# Side-chain swaps in an antibody Fv against a DUF4286 family protein

The starting design is an antibody Fv modelled against a DUF4286 family protein from Chloroflexota. All structures and outcomes here come from computed predictions, not from measured binding.

Target sequence: MAKYYYFAFSDCNDLDREEEYNDWYANTHIPDMLETPGMIRATRWESADSEDKTVRKYLALYEFETDDLEDFNQKVAVVGKSTMDRGRFSDLPIFDPGNVPRIYKQIMPAKEADTDKQKEWLERM

Starting design: VH: EVQLVESGGGLVQPGGSLRLSCAASEFTFSLNIMSWVRQAPGKGLEWVSVIFNSGNTYYADSVKGRFTISRDSSKNTLYLQMNSLRAEDTAVYYCARGPSSFALEYWGQGTLVTVSS VL: DIQMTQPPSPLFASVGDRVTITCRASQSFFIVVAWYQQKPGKAPKLLIYKNSDLQSGVPSRFSGSGSETEFTLTISSLQPDDFATYYCQQVYVVPWTFGQGTKVEIK

Predicted structure:
Amino acid sequence: MAKYYYFAFSDCNDLDREEEYNDWYANTHIPDMLETPGMIRATRWESADSEDKTVRKYLALYEFETDDLEDFNQKVAVVGKSTMDRGRFSDLPIFDPGNVPRIYKQIMPAKEADTDKQKEWLERM
Amino acid sequence: EVQLVESGGGLVQPGGSLRLSCAASEFTFSLNIMSWVRQAPGKGLEWVSVIFNSGNTYYADSVKGRFTISRDSSKNTLYLQMNSLRAEDTAVYYCARGPSSFALEYWGQGTLVTVSS
Amino acid sequence: DIQMTQPPSPLFASVGDRVTITCRASQSFFIVVAWYQQKPGKAPKLLIYKNSDLQSGVPSRFSGSGSETEFTLTISSLQPDDFATYYCQQVYVVPWTFGQGTKVEIK
Repeated sequence: MAKYYYFAFSDCNDLDREEEYNDWYANTHIPDMLETPGMIRATRWESADSEDKTVRKYLALYEFETDDLEDFNQKVAVVGKSTMDRGRFSDLPIFDPGNVPRIYKQIMPAKEADTDKQKEWLERM
Repeated sequence: EVQLVESGGGLVQPGGSLRLSCAASEFTFSLNIMSWVRQAPGKGLEWVSVIFNSGNTYYADSVKGRFTISRDSSKNTLYLQMNSLRAEDTAVYYCARGPSSFALEYWGQGTLVTVSS
Repeated sequence: DIQMTQPPSPLFASVGDRVTITCRASQSFFIVVAWYQQKPGKAPKLLIYKNSDLQSGVPSRFSGSGSETEFTLTISSLQPDDFATYYCQQVYVVPWTFGQGTKVEIK
């Protein structure tokens, strides 16, 4: 089993419905996608740079594990079709082009910050 | 009945510019997703550009940097500014609207752009 | 970009035939497909959206199916009005690419 992140960058296509878009994404779309076998957890993020139009405003970050990435991608497609067929998919997202890499494999374990060193820095600042 | 009417097509030399317009009755462009699609003579359909309600715009790689989609809410008109035209830009240009990003539901009848020496 | 491939054209058929037209996507991730009919000198007309939903006013002999990378448009009993060119389009991620088209011609 290898661990991966899936990066889903998006914008909302209708500024008057942005609250609806964010509510749908958090309360409908992410829970549905987390049903995919191999999914671990997901979070949503907003760009800290509101002035840069080359940066998508939103990110959905999914963490998953698989020993067969192609099989995992097929399962994602099955879940996605099911949510669309059940009327649970929104037409509000604008997703990035499919040729931008969106999946990154973990190549090191998590490394924790040294909070004692951080305290030392704050005392000197 | 929704009607989309394109205009501004014509004959232009390579390197030239044209601005296409699309007018609609019975709906407001600023509340809708609008696209340009083109079809070269005897060829298939090629998506060119879209403008979303948000004002976000996207372009096919073949026209990026040369074409600009825009709209004027006061005139309820969609535009395609085409610069640095090439022979391969020769096509009928359609404007289109759908009820969502899932399809292009309404189409105009097209305006012909011919780029030739 | 996601390529949409419609294999071979023209497709020859007779009135009354069951006709299937395929469209294959270059990737297996999530794909949303629309189908259009176009007659010479006319704008395209939407038939099917969201892979399988029939557009209002389109005869029920038209249906769409498929998922992942392979999508089909089916005409259950071909009528004289159905000789036309058919395009698939993926409409999930920009750019919204079309297939090359499949012309249905009289046998």

Numbering is sequential along each chain. Binder residues are marked HC (heavy chain) or LC (light chain); unmarked residues are the target's.

HC CDR-H2 lies against D11, N13–L15 and I94, making backbone hydrogen bonds with N13, while CDR-H3 covers the F89–D91 loop. LC CDR-L1 rests on the helix spanning V76–M84, and CDR-L3 meets F89 and F95. Each candidate is built from, and compared with, the best design so far.

## Candidate 1: LC N51D

The modelled interface improves with this CDR-L2 swap. The asparagine only grazes M84, whereas the aspartate packs against it and forms a salt bridge with K81. Charge pairing with this helix lysine probably explains the gain, and the swap is carried forward.

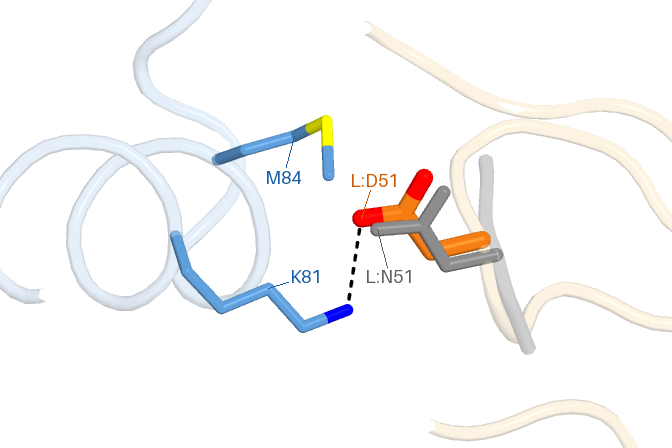
LC N51D beside K81 and M84, with the old side chain gray, the new one orange and target residues blue. The close-ups each come from a single predicted structure, whose polar contacts are dashed; only those that persist from model to model count as bonds in the text.

## Candidate 2: LC S52G

With glycine at this CDR-L2 position, the modelled interface deteriorates. The serine's faint contacts with K81 and D85 disappear, as does the hydrogen bond from LC Q27 to R102. Glycine may loosen the loop. The serine stays.

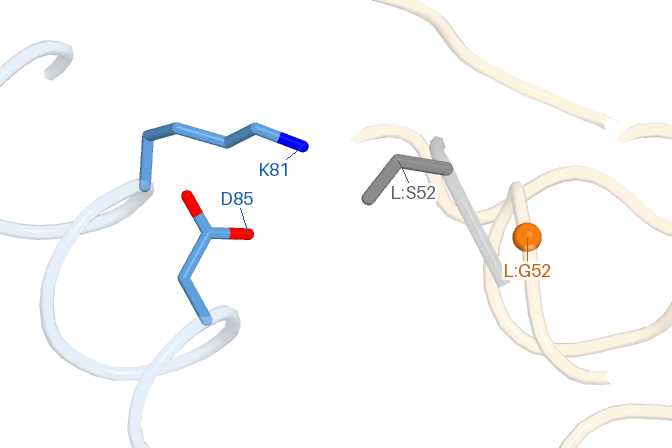
LC S52G near K81 and D85.

## Candidate 3: HC S54Y, P99L; LC F29M, F30L

The modelled interface deteriorates sharply, leaving no reliable pose. Previously, HC S54 fits against N13 and L15, and LC F29 against Y6 and N73. Crowding in CDR-H2 or lost aromatic packing in CDR-L1 could contribute, but the swaps cannot be separated.

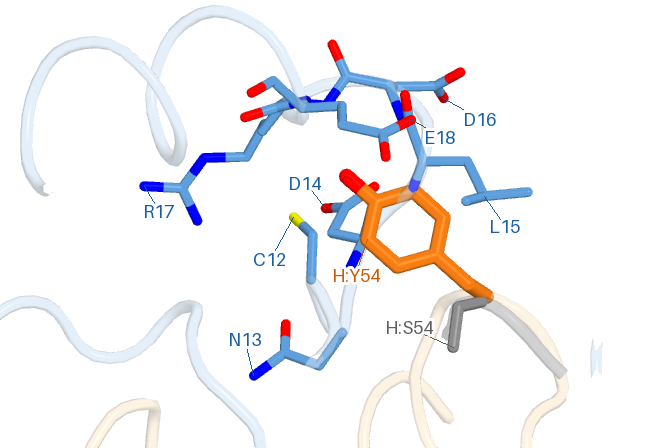
HC S54Y, laid onto the earlier pose, beside C12–E18.

## Candidate 4: HC F52L, S54T; LC F30P, Y92E

These swaps make the modelled interface deteriorate severely, and the Fv's placement becomes uncertain. They remove rings that sit against N13 and I94 (HC F52) and against F89 and F95 (LC Y92). A glutamate seems poorly suited to the latter, nonpolar patch, though its share is unknown.

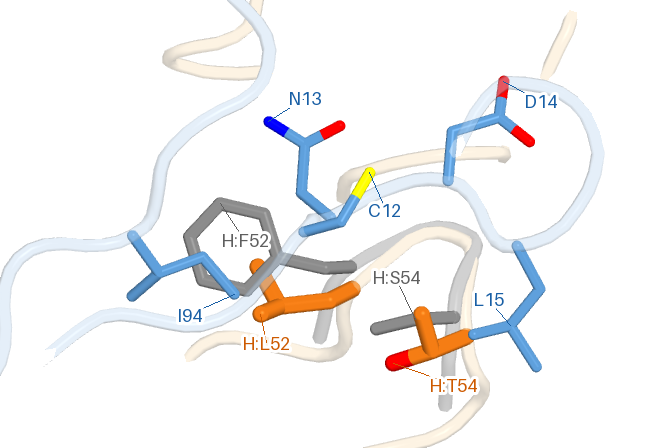
HC S54T and F52L, laid onto the earlier pose, near C12–L15 and I94.

## Candidate 5: HC S54V

On its own, this CDR-H2 swap makes the modelled interface deteriorate. Valine packs against D14 and L15 but loses the serine's backbone hydrogen bond with N13. Its branching close to the backbone may disfavor the loop shape that bond needs. It is not kept.

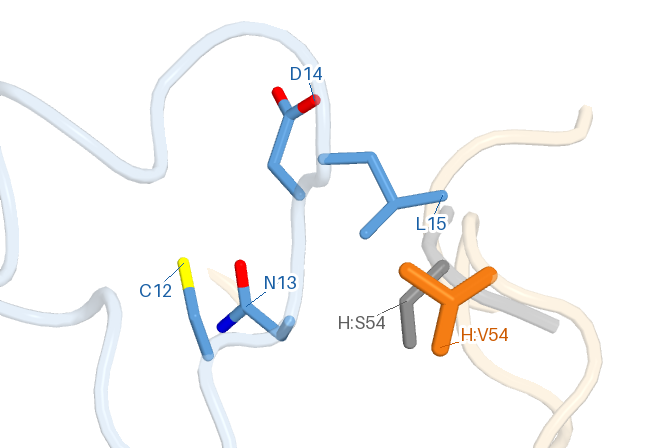
HC S54V beside C12–L15.

## Candidate 6: HC N53G; LC Y92F, V94L

The modelled interface deteriorates under this combination. HC G53 keeps the backbone bond to N13 but gives up the asparagine's hydrogen bond to D14. In CDR-L3, LC F92 preserves packing on F89 and F95, while LC L94 loses the valine's backbone bond to F95. Either lost bond might matter.

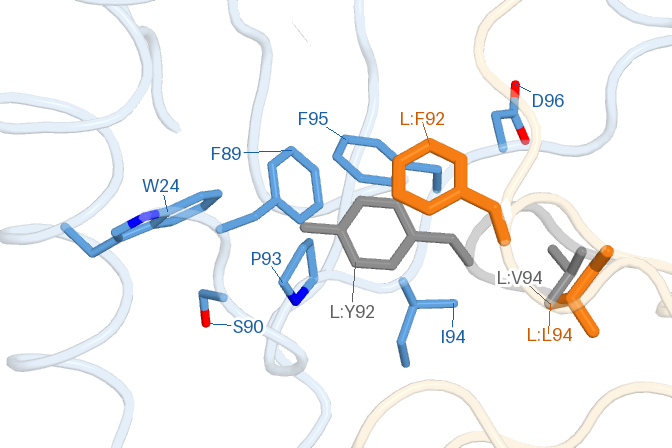
LC Y92F and V94L near F89, I94, F95 and D96.

## Candidate 7: HC N53G, S54N, N56K; LC V94L

Here the modelled interface improves, and all four swaps are carried forward. HC N54 retains the N13 backbone bond and adds a hydrogen bond to the C12 backbone. HC K56 trades packing on I94 for a salt bridge with D11 and a bond to the T54 backbone. HC N53G and LC V94L give up the same bonds as in candidate 6, so the new polar pair plausibly drives the gain.

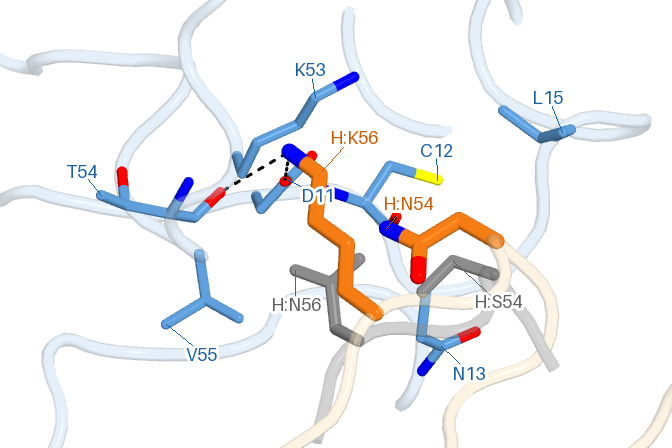
HC S54N and N56K near D11, C12, N13 and T54.

## Candidate 8: HC Y58S; LC F29L, V93F

The modelled interface deteriorates with this set. In CDR-L1, leucine only brushes the target where LC F29 packs on N73 and A77. LC F93 gains contact with F95, P97 and G98, apparently without compensating. Neither residue at HC 58 makes a steady contact.

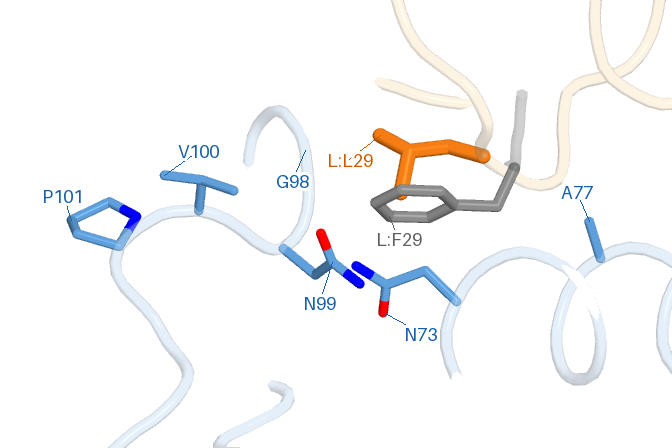
LC F29L near N73, A77 and G98.

## Candidate 9: HC Y58W; LC S28N, F30D, L94D

A large deterioration of the modelled interface follows, with no dependable pose. The replaced residues touch the target lightly at most, so their contacts do not explain it. One possibility is that aspartate at LC 94 is unwelcome near I94, F95 and the acidic D96.

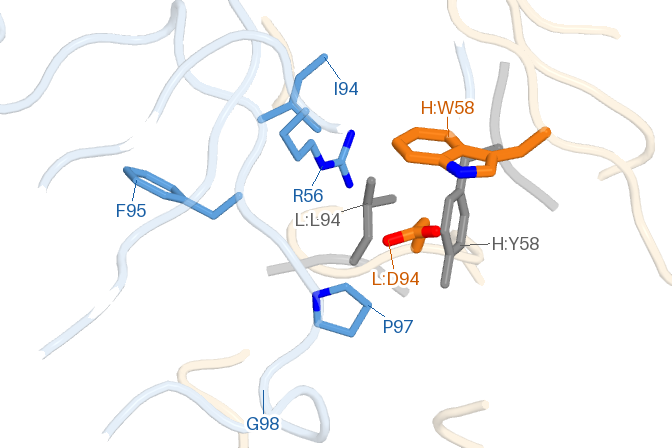
LC L94D and HC Y58W near R56, I94, F95 and P97.

## Candidate 10: HC F52A, L104F; LC Y92F

The modelled interface improves, and the three swaps are retained. HC A52 keeps contact with N13 but releases I94, which LC L94 now packs against. HC Y58 gains a hydrogen bond to D11, and LC V93 settles on F95. LC F92 still covers F89 and F95, while HC F104 makes no steady contact. Removing bulk from CDR-H2 may let neighboring residues seat better, although no swap is isolated.

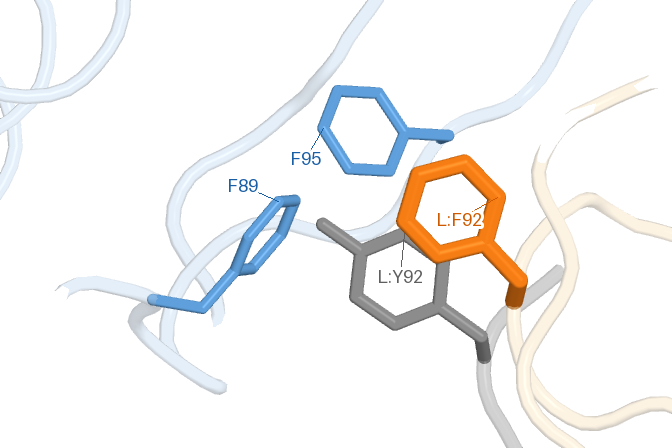
LC Y92F against F89 and F95.

## Candidate 11: HC S30K; LC S28T, Q55H

Together these swaps improve the modelled interface and are carried forward. In CDR-L1, the serine only skims E70, N73 and Q74; threonine packs against all three and hydrogen-bonds to E70. Its hydroxyl and methyl groups seem suited to this polar helix face. The other two positions lack steady contacts, but indirect contributions remain possible.

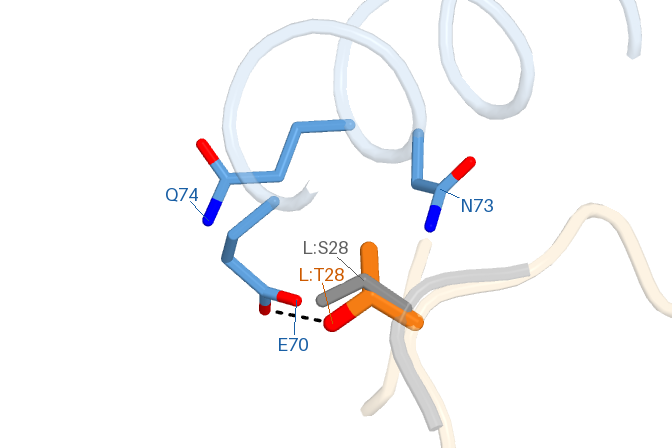
LC S28T beside E70, N73 and Q74.

## Candidate 12: HC I33A, K56E, S100R; LC D51G

This combination causes the modelled interface to deteriorate. The salt bridges from HC K56 to D11 and from LC D51 to K81 both vanish, a likely cause. HC A33 also makes less contact with N13, and HC R100 reaches D91 only marginally despite its complementary charge.

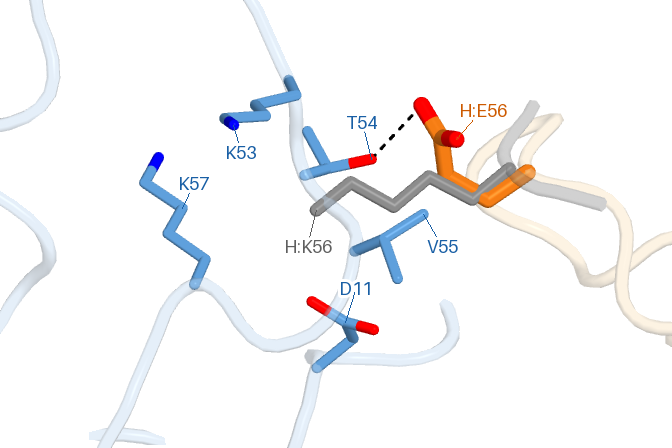
HC K56E near D11, T54 and V55.

## Candidate 13: HC A52V; LC V32D, V93A

The modelled interface deteriorates markedly. HC V52 reaches I94, but nearby HC N54 loses its hold on N13. LC D32 puts a charge against nonpolar M84, LC A93 gives up most of the packing on F95 and P97, and the LC T28 bond to E70 disappears. The damage may be cumulative.

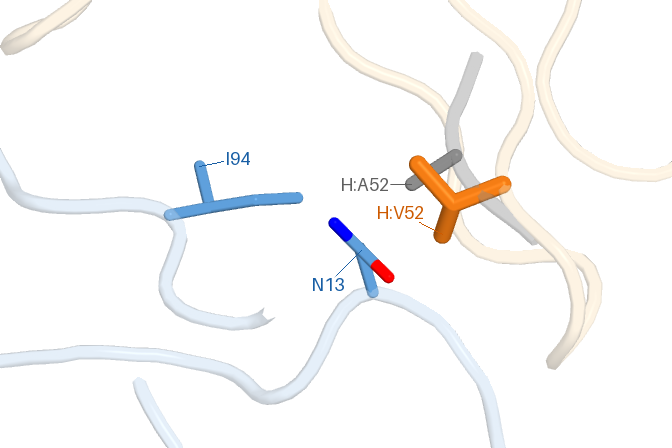
HC A52V beside N13 and I94.

## Candidate 14: LC F29E, F30Q, L94F

With these swaps the modelled interface deteriorates steeply. LC E29 loses the ring's packing on Y6 and R102. LC Q30 keeps A77 and G80 but loses K81, M84 and F89, and LC F94 leaves I94. Polar side chains seem poor substitutes for the CDR-L1 rings, and a new salt bridge from HC K30 to D16 does not rescue the candidate.

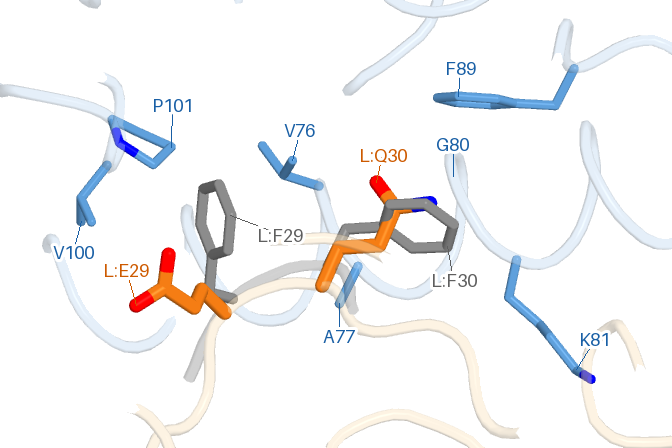
LC F30Q and F29E near A77, G80, K81 and F89.

## Candidate 15: HC K56V, S101H; LC T28L, F92A

The result is a large deterioration of the modelled interface. HC V56 cannot form the D11 salt bridge, LC L28 lacks a hydroxyl for E70, and LC A92 largely vacates F89 and F95. HC H101 keeps its backbone bond to D91. Several losses probably add up.

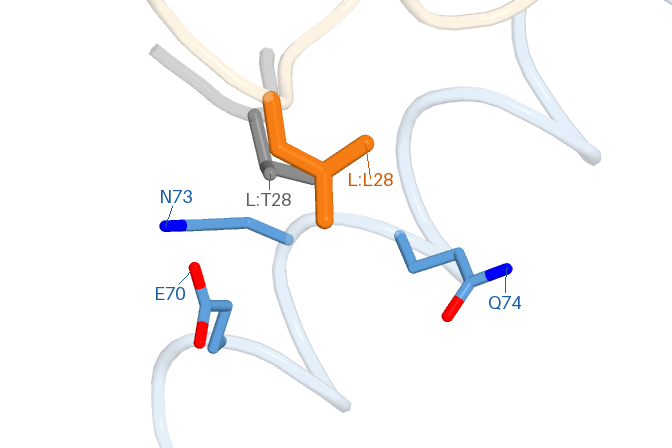
LC T28L beside E70, N73 and Q74.

## Candidate 16: HC K56E, F102W; LC D51N, L94V

The modelled interface deteriorates heavily. HC E56 places a negative charge beside D11, and LC N51 loses the K81 salt bridge. In CDR-H3, HC W102 exchanges contact with S90 for F89, while LC V94 leaves I94. Disrupted charge pairing is a likely contributor.

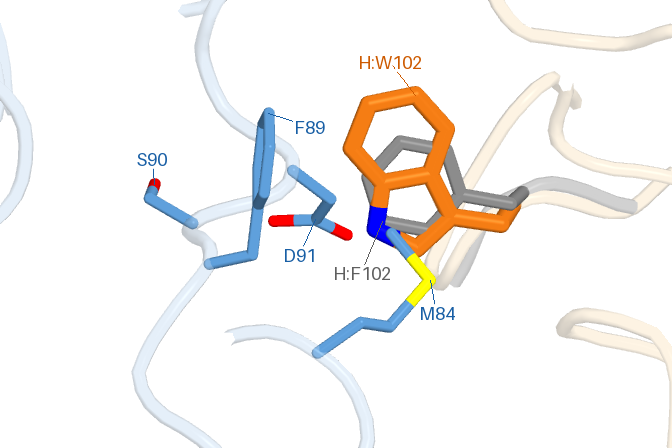
HC F102W near M84, F89, S90 and D91.

## Final design

Candidate 11 is the best overall, with a confidently modelled interface that improves greatly on the start. It carries HC S30K, F52A, N53G, S54N, N56K and L104F, and LC S28T, N51D, Q55H, Y92F and V94L.

Final sequence: VH: EVQLVESGGGLVQPGGSLRLSCAASEFTFKLNIMSWVRQAPGKGLEWVSVIAGNGKTYYADSVKGRFTISRDSSKNTLYLQMNSLRAEDTAVYYCARGPSSFAFEYWGQGTLVTVSS VL: DIQMTQPPSPLFASVGDRVTITCRASQTFFIVVAWYQQKPGKAPKLLIYKDSDLHSGVPSRFSGSGSETEFTLTISSLQPDDFATYYCQQVFVLPWTFGQGTKVEIK

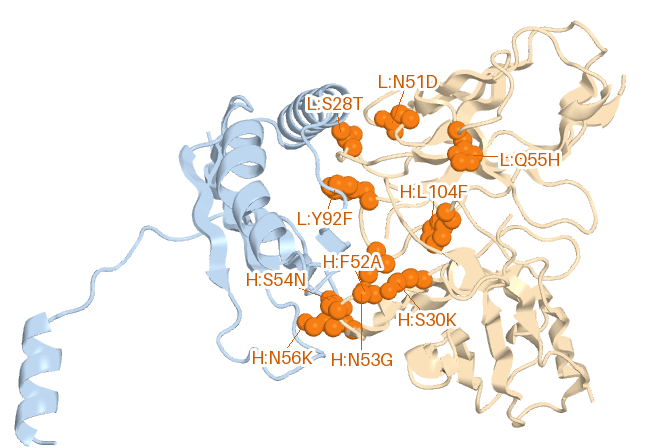
The final complex, with the target pale blue, the binder pale orange and side chains that differ from the start as orange spheres.

## What the predictions favor

The predictions favor complementary charges at two sites: aspartate at LC 51 facing K81, and lysine at HC 56 facing D11. Only the former is supported by an isolated swap. Around C12 and N13, they favor a compact CDR-H2 that keeps its backbone hydrogen bonds, with alanine at HC 52, glycine at HC 53 and asparagine at HC 54. Threonine at LC 28 suits E70.

Much of the remaining interface is nonpolar packing. Aromatic rings at LC 29, LC 30, LC 92 and HC 102 cover Y6, the A77–M84 helix face, the F89–D91 loop and F95, supported by aliphatic side chains at LC 32, 93 and 94.

The models disfavor valine at HC 54 and glycine at LC 52. Less certainly, because the evidence comes from combined swaps, they argue against an acid beside D11, polar or charged groups on the nonpolar patches, and shrinking the light-chain rings that contact the target.